# A nanobody against YhfU: fitting a greasy surface set among charges

How does a binder cover an oily patch when charges sit right beside it? That was the problem posed by this site on YhfU, an uncharacterized protein from Escherichia coli O6:H1. Its helices presented methionine, isoleucine, alanine and valine, all glad to escape water, next to arginine, lysine and aspartate, which are costly to bury without a partner.

Here was the target: MKKIGVAGLQREQIKKTIEATAPGCFEVFIHNDMEAAMKVKSGQLDYYIGACNTGAGAALSIAIAVIGYNKSCTIAKPGIKAKDEHIAKMIAEGKVAFGLSVEHVEHAIPMLINHLK

And here was the starting nanobody: EVQLVESGGGLVQPGGSLRLSCAASGFTSIYYIESWVRQAPGKGLEWIGRIFFDGSTDYNPSLKSLVTISRDNSKNTLYLQMNSLRAEDTATYYCAKRDFIIDDEIGSTTIRFYWGQGTTVTVSS

A model of the two together, with the target as the first chain:
Amino acid sequence: MKKIGVAGLQREQIKKTIEATAPGCFEVFIHNDMEAAMKVKSGQLDYYIGACNTGAGAALSIAIAVIGYNKSCTIAKPGIKAKDEHIAKMIAEGKVAFGLSVEHVEHAIPMLINHLK
Amino acid sequence: EVQLVESGGGLVQPGGSLRLSCAASGFTSIYYIESWVRQAPGKGLEWIGRIFFDGSTDYNPSLKSLVTISRDNSKNTLYLQMNSLRAEDTATYYCAKRDFIIDDEIGSTTIRFYWGQGTTVTVSS
Repeated sequence: MKKIGVAGLQREQIKKTIEATAPGCFEVFIHNDMEAAMKVKSGQLDYYIGACNTGAGAALSIAIAVIGYNKSCTIAKPGIKAKDEHIAKMIAEGKVAFGLSVEHVEHAIPMLINHLK
Repeated sequence: EVQLVESGGGLVQPGGSLRLSCAASGFTSIYYIESWVRQAPGKGLEWIGRIFFDGSTDYNPSLKSLVTISRDNSKNTLYLQMNSLRAEDTATYYCAKRDFIIDDEIGSTTIRFYWGQGTTVTVSS
């Protein structure tokens, strides 16, 4: 079972959305962004999801610093919804850390999770 | 405010070893990443490696067999052990620190970056 660390803004809502989209597919853990990022780095978590106001804010900066730029991406920005083909490409490139603008949680999280399950 | 002071540089013969120190002073976070970086004359910056607050380390693969990064928490001091030194290791060596100040209640994180003045290592016969 894949393990997801959720940090940043609306992390409880993100957890609920993951569990509703893919029941029984993931273990979802609420952490601060440093703890979640360190657990991905060590292999205790498979994925990092962090929401902030810009999708490229402090939460993604910590993921980049700890996990790496080549394993991190933004999937939704203010005013710009996530695109299914972009998420598929990011996963194919080996991305494991996903940042998003908090306004897109209800749209982007189901799209992301359907690709990760 | 954190201040970083490197020491231990100097002249060393090829094949020799040297340990650099980076003493940190001032208030610091419990979440941090400390790094060593070097700059050879006329070249860009080269990342050597880093140590996390939990003691884990990552190294530049090309330098991994030659260097060891460690920390003495009681002295708030970062170390770089270098072995089998070559003329191409001549550089100014810098320590750097990223402090992460995390406020889970408002979902904000402050990142503070500190950079030392450098210490010069010369590897020459």

Every structure and binding outcome that follows came from a model, and none was measured. Residues are numbered sequentially along each chain, without an antibody scheme. I will always mark the target's residues as such, so the rest belong to the binder.

At the start, CDR2 laid F52 and F53 around target M38, while R50 hydrogen-bonded to the backbone of target A65 and V66, and D58 paired with target K41. Y31 in CDR1 and F100 and I102 in CDR3 gathered around target M34. Each candidate was built on the best design so far, the working design, and compared with it.

## The CDR3 loop and its base

Predicted binding with the first replacements, R98Q and F113T, improved. Both lay at the base of CDR3. R98 had only grazed target A65, and Q98, like either residue at 113, had no lasting contact. Elsewhere, I102 traded target N32 for target I62, D104 lost its salt bridge to target R11, and T109 lost its hydrogen bond to target D33. The loop may have resettled, but the contacts did not explain the gain. This candidate became the working design.

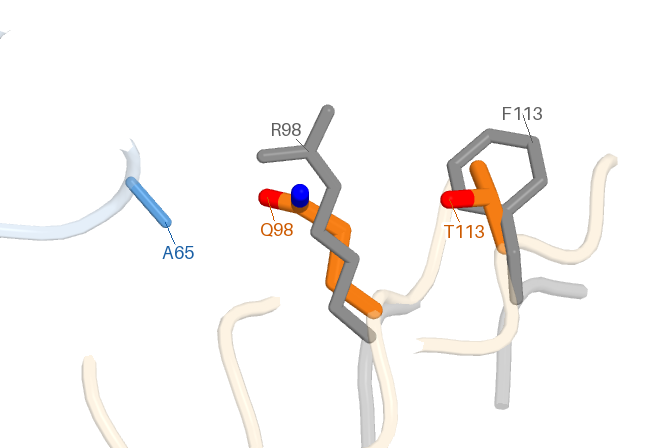
R98Q and F113T are shown with target A65, with old side chains in gray, new ones in orange and target residues in blue. The close-ups each come from a single predicted structure, whose polar contacts are dashed; the description keeps to bonds found in a majority of the models.

It seemed that G107Y, T109I and T113R, placed in the working design, favored modelled binding. Where glycine had scarcely reached the target, Y107 rested against target G8, L9 and C52. I109 kept threonine's contact with target I62 and added target D33 and A58. R113 stayed off the interface, and D104 regained its salt bridge. The larger side chains at 107 and 109 probably buried more surface, though neither could claim the credit alone. All three replacements were carried forward.

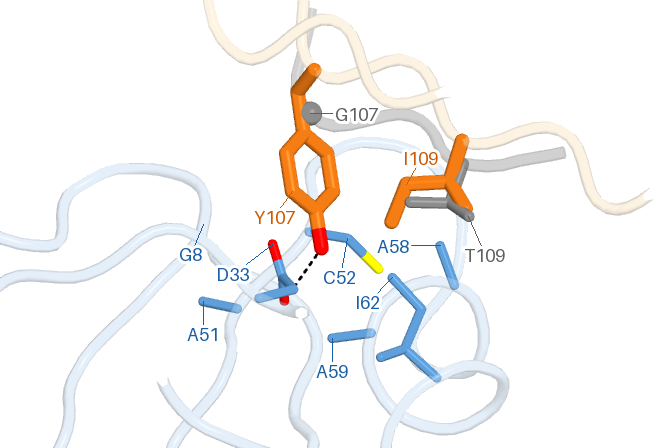
G107Y and T109I are shown among target G8, D33, C52, A58 and I62.

With S29A and Y107G, the predicted interface was likely as good as the working design's. Position 29, in CDR1, had no stable contact either way. Glycine gave up the ring's packing against target G8, L9 and C52, but Y31 and I102 picked up target N32, and D104 exchanged its salt bridge to target R11 for a backbone hydrogen bond. Those shifts may have compensated. The working design stayed as it was.

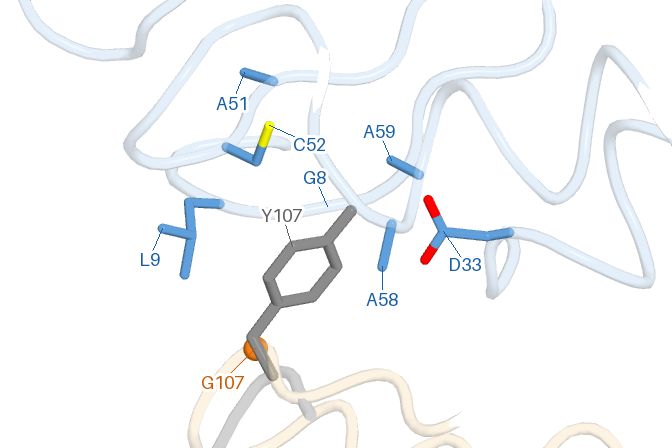
Y107G is shown beside target G8, L9 and C52.

## CDR2 and the middle of CDR3

The model suggested that F52Y, Q98M and D104N left affinity lower than before. Y52 covered target M38, K41 and V66 just as phenylalanine had, and position 98 still only brushed target A65. Neutral N104 escaped the repulsion of target D33 but surrendered the salt bridge to target R11, plausibly a poor trade. Some contacts with target A65 and V66 also went, and the candidate was set aside.

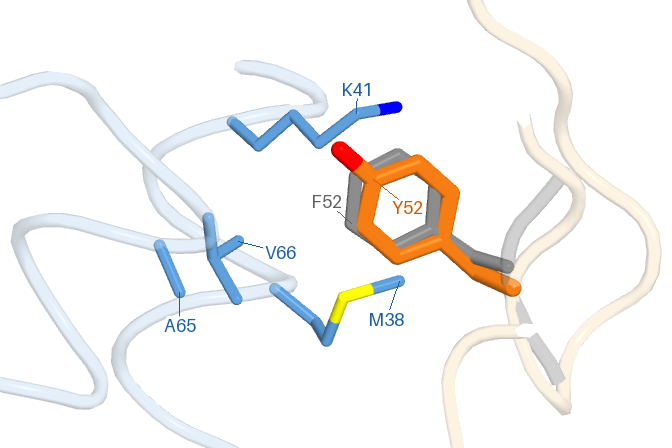
F52Y is shown with target M38, K41, A65 and V66.

Consider D99V with Y107G, which tended to worsen predicted binding. Neither aspartate nor valine at CDR3 position 99 engaged the target. Glycine again removed the ring's packing, and although I106 gained a backbone hydrogen bond to target N53, D104 lost its salt bridge and R50 its bond to target V66. Those losses may have outweighed the gain. Neither replacement was kept from this candidate.

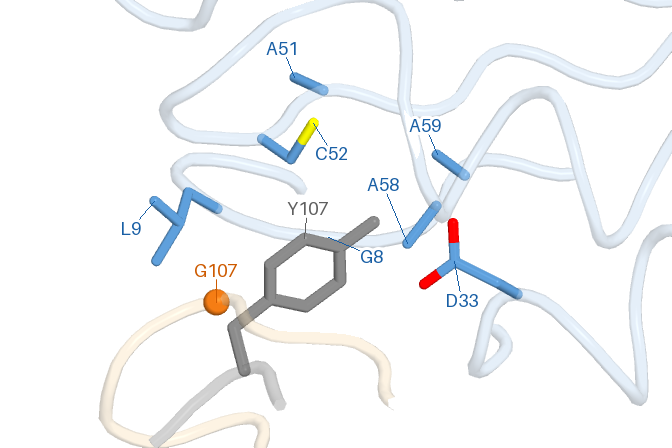
Y107G is shown near target G8, L9, A51 and C52.

In this binder, Q98M, I101D and Y107N did not appreciably alter computed binding. M98 remained at the fringe of target A65, and CDR3 position 101 had no partner before or after, perhaps why it could accept a charge. N107 retained target G8 and L9 while letting go of target C52. The loss of D58's salt bridge brought no evident penalty. The working design stood.

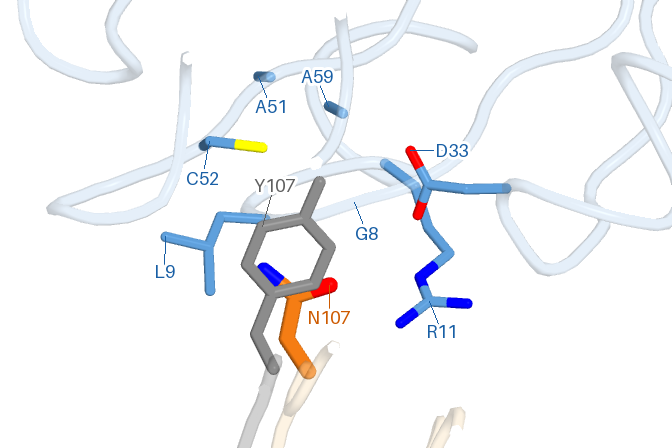
Y107N is shown with target G8, L9, R11 and C52.

Predicted binding with Y107N and I109V worsened. This time asparagine only skimmed the surface that tyrosine had covered. Valine, a carbon short of isoleucine, held target A58 and I62 but no longer packed against target D33, and the D104 salt bridge disappeared. Shrinking both side chains probably loosened the loop's fit, and the candidate was dropped.

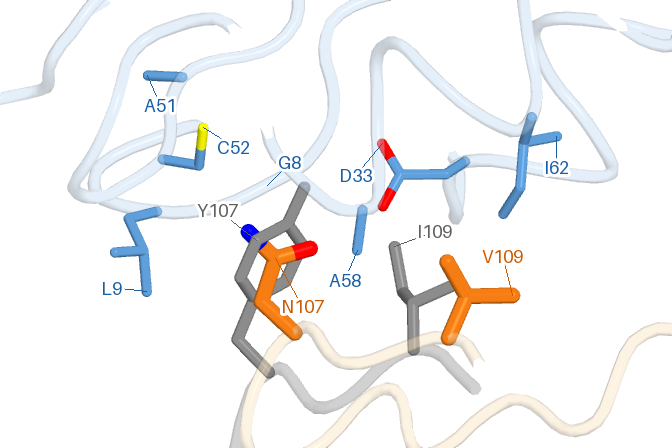
Y107N and I109V are shown among target G8, L9, D33, A58 and I62.

Placed in the working design, Q98V, Y107G and R112T seemed inconsequential for modelled binding. V98 lost a faint touch on target A65, and CDR3 position 112 stayed clear of the target. G107 merely grazed target L9, while I102 gained target N32 and D104 packed against target R11. Contacts around target A65 and V66 thinned too, so the tie was hard to explain. Nothing was carried forward.

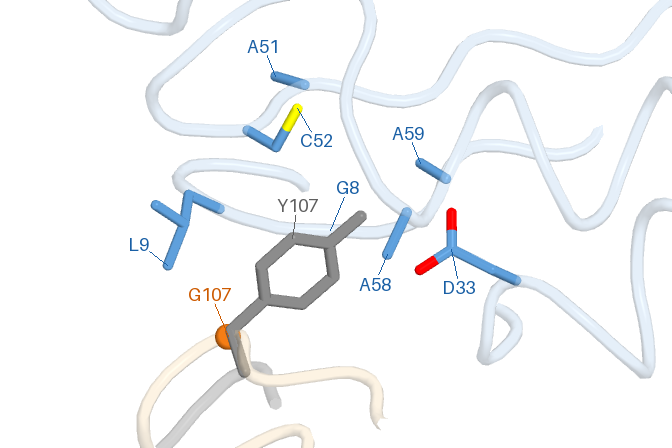
Y107G is shown with target G8, L9, D33 and C52.

## CDR1 and CDR2 along the target's helices

With Y31H, R50W and F52Y, the predicted interface was likely far worse than the working design's. Y31 had hydrogen-bonded to target N32 and leaned on target M34, R50 had held the backbone of target A65 and V66, and F52 had covered target M38, K41 and V66. Afterwards, the nanobody could not be placed reliably. Tryptophan cannot reproduce arginine's fan of hydrogen-bond donors, which made R50W a suspect, though not a proven cause. The candidate was discarded.

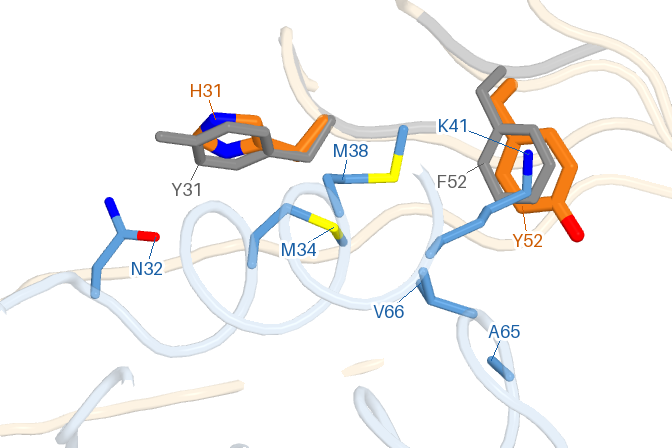
F52Y and Y31H are shown with target N32, M34, M38, K41 and V66.

The model suggested that R50L, F52Q and Q98L left affinity far lower than before. Again the pose was too uncertain for new contacts to be read. Leucine's side chain could not donate R50's hydrogen bonds, and glutamine lacked F52's aromatic face. Since Q98 had hardly met the target, the CDR2 replacements were the likelier cause. The working design was unchanged.

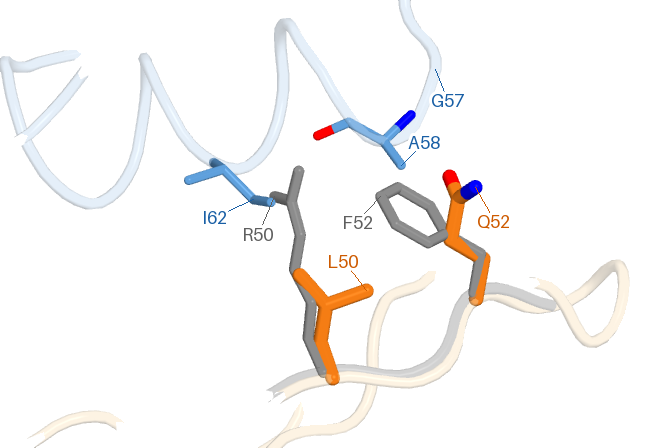
F52Q and R50L are shown near target G57, A58 and I62, with the old binder laid onto the new pose.

## CDR3 around target D33

Consider Y107I with I109A, which tended to weaken predicted binding. I107 still lay against target G8 and L9 but missed target C52. Alanine's lone methyl could barely reach target D33, A58 and I62, where isoleucine had packed. I111 took over from I102 on target I62, and CDR2 lost polar contacts with target K41 and V66. The smaller pair probably left space unfilled, and it was not adopted.

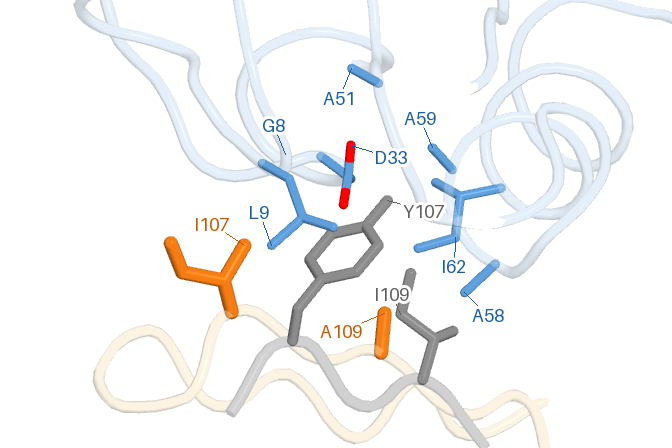
Y107I and I109A are shown among target G8, L9, D33, A58 and I62.

In this binder, D104S and I109E reduced computed binding. Serine forfeited the salt bridge to target R11. E109 still packed against target D33 and I62, and even hydrogen-bonded to the backbone of target A59, but it brought a negative charge close to that aspartate. Repulsion and the missing ion pair plausibly cost more than new hydrogen bonds repaid. This candidate went no further.

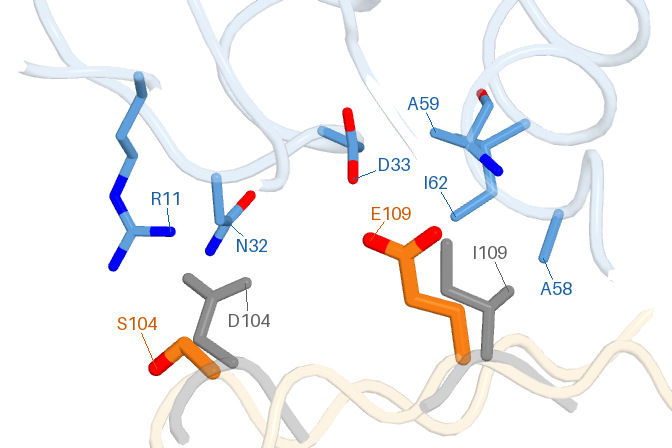
I109E and D104S are shown with target R11, D33, A59 and I62.

Predicted binding with Y107G and R113D declined. Tyrosine's packing dwindled to a glancing contact with target L9, D104 lost its salt bridge, and R50 released target V66. Position 113 made no steady contact with either charge, so any effect of that reversal was presumably indirect. The working design remained.

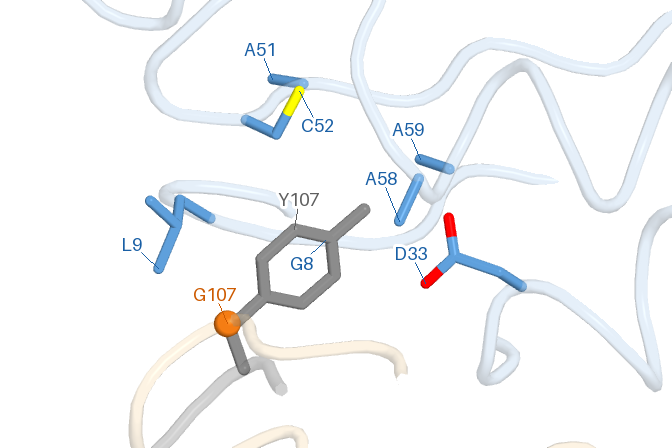
Y107G is shown beside target G8, L9, C52 and A58.

## The stems of CDR3

It seemed that D99V and R113T, placed in the working design, were favorable to modelled binding. Neither position had a lasting target contact before or after, and nothing changed elsewhere, so the contacts offered no explanation. Valine and threonine both favor extended backbone, and may have steadied the loop. D99V had earlier accompanied a predicted loss alongside Y107G, a reminder to judge replacements in their company. This candidate became the working design.

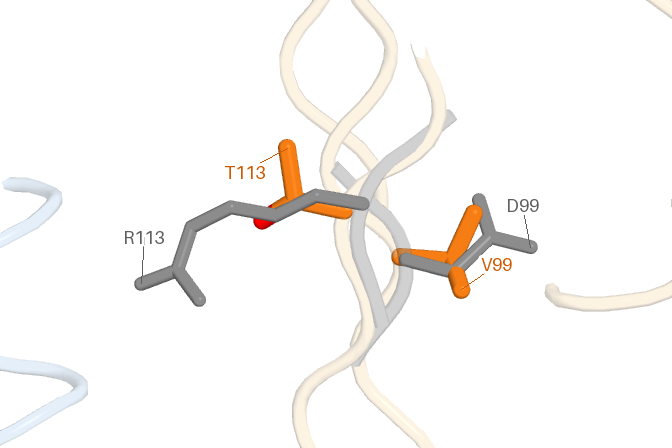
D99V and R113T are shown, with no target residue near enough to draw.

With Q98R and I101D, the predicted interface was likely on a par with the working design's. Arginine, like glutamine, just brushed target A65, and position 101 again had no partner. I109 lost its packing on target D33 without apparent cost. Both replacements seemed too peripheral to matter much, and neither was kept.

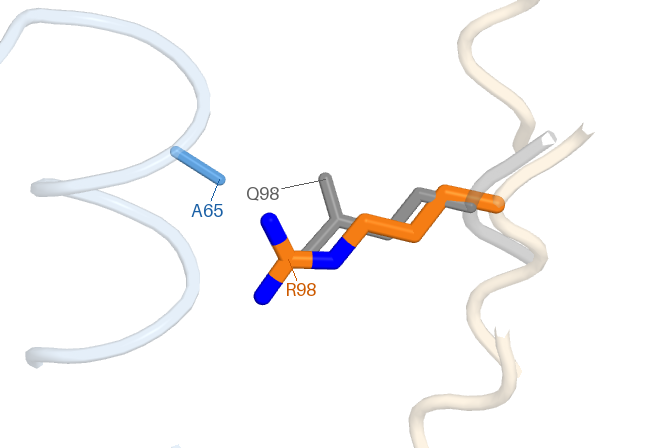
Q98R is shown beside target A65.

## The CDR2 edge and the middle of CDR3

The model suggested that D54T and D104S lowered affinity. In CDR2, threonine preserved aspartate's contact with target M38. D104, however, had packed against target R11 and N32 and paired with the arginine's charge, whereas serine only grazed target N32. I102 also left target M34. Position 104 looked the likelier cause, and the candidate was set aside.

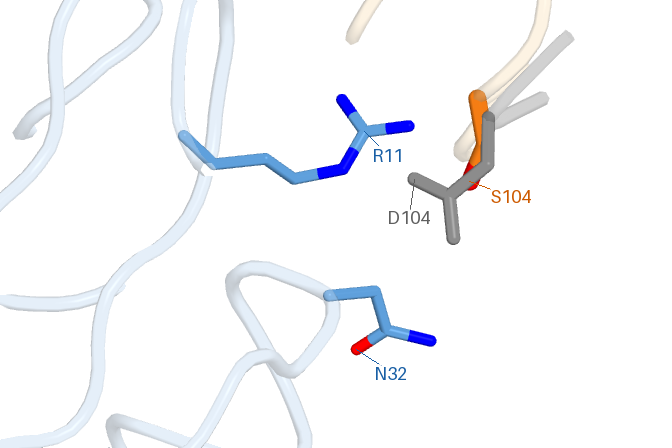
D104S is shown with target R11 and N32.

Consider D54E with Y107N, which tended to worsen predicted binding. Glutamate kept the contact with target M38. In this working design, Y107 covered target G8, L9, D33 and C52 and hydrogen-bonded to that aspartate, while asparagine held only target L9. Y31's hydrogen bond and D104's salt bridge went too, suggesting that the ring helped position other contacts. Neither replacement was retained.

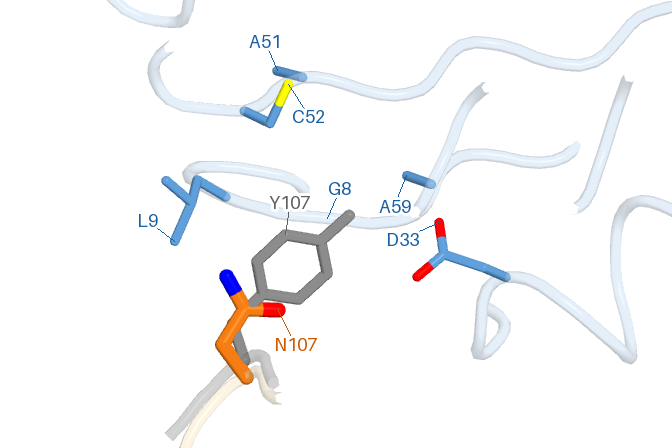
Y107N is shown among target G8, L9, D33 and C52.

In this binder, D58E and I109S reduced expected binding. Glutamate had the same charge as D58, yet lost the salt bridge to target K41, perhaps because its extra length spoiled the geometry. S109 hydrogen-bonded to target D33 and kept target I62, but gave up target A58. The new polar contact apparently could not cover these losses, and the working design stood.

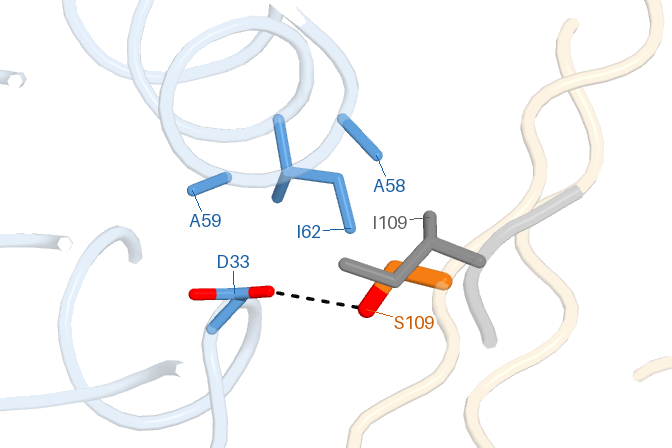
I109S is shown with target D33, A58, A59 and I62.

Predicted binding with Y107G and T110I worsened. CDR3 position 110 stayed out of contact in both forms. Glycine removed the ring's packing and its hydrogen bond to target D33, while D104 lost its salt bridge and D54 slipped off target M38. The missing tyrosine was the more plausible cause, and the candidate was not adopted.

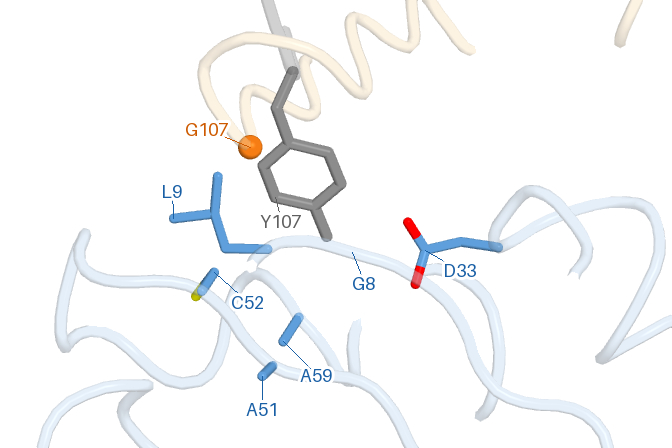
Y107G is shown next to target G8, L9, D33 and C52.

## The whole interface

The best design overall was the one completed by D99V and R113T. Relative to the start, it carried R98Q, D99V, G107Y, T109I and F113T. It was predicted to bind far better than the starting nanobody, with moderate confidence in the modelled interface.

Its sequence was: EVQLVESGGGLVQPGGSLRLSCAASGFTSIYYIESWVRQAPGKGLEWIGRIFFDGSTDYNPSLKSLVTISRDNSKNTLYLQMNSLRAEDTATYYCAKQVFIIDDEIYSITIRTYWGQGTTVTVSS

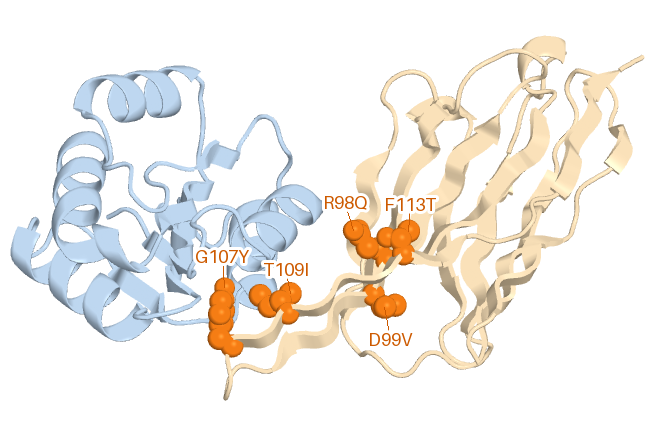
The final complex is shown with the target in pale blue, the binder in pale orange and the side chains that differ from the start as orange spheres.

So what did this target want? The predictions favored a hydrophobic cover, with Y31, F52, F53, F100 and I102 spread over target M34, M38, I62, A65 and V66, although F53, F100 and I102 were never varied. Around it they favored arginine at 50 for the helix backbone, and aspartates at 58 and 104 facing target K41 and R11. In CDR3, they favored a bulky aliphatic residue at 109 and tyrosine at 107, though that ring was sometimes dispensable. At the loop's base, uncharged residues at 99 and 113 did best, for reasons the contacts did not reveal.

Because replacements always came in groups, these preferences remained inferences. The predictions argued against shrinking 109, placing an acid there beside target D33, neutralizing 104 or lengthening 58, and most strongly against disturbing R50 and F52 together.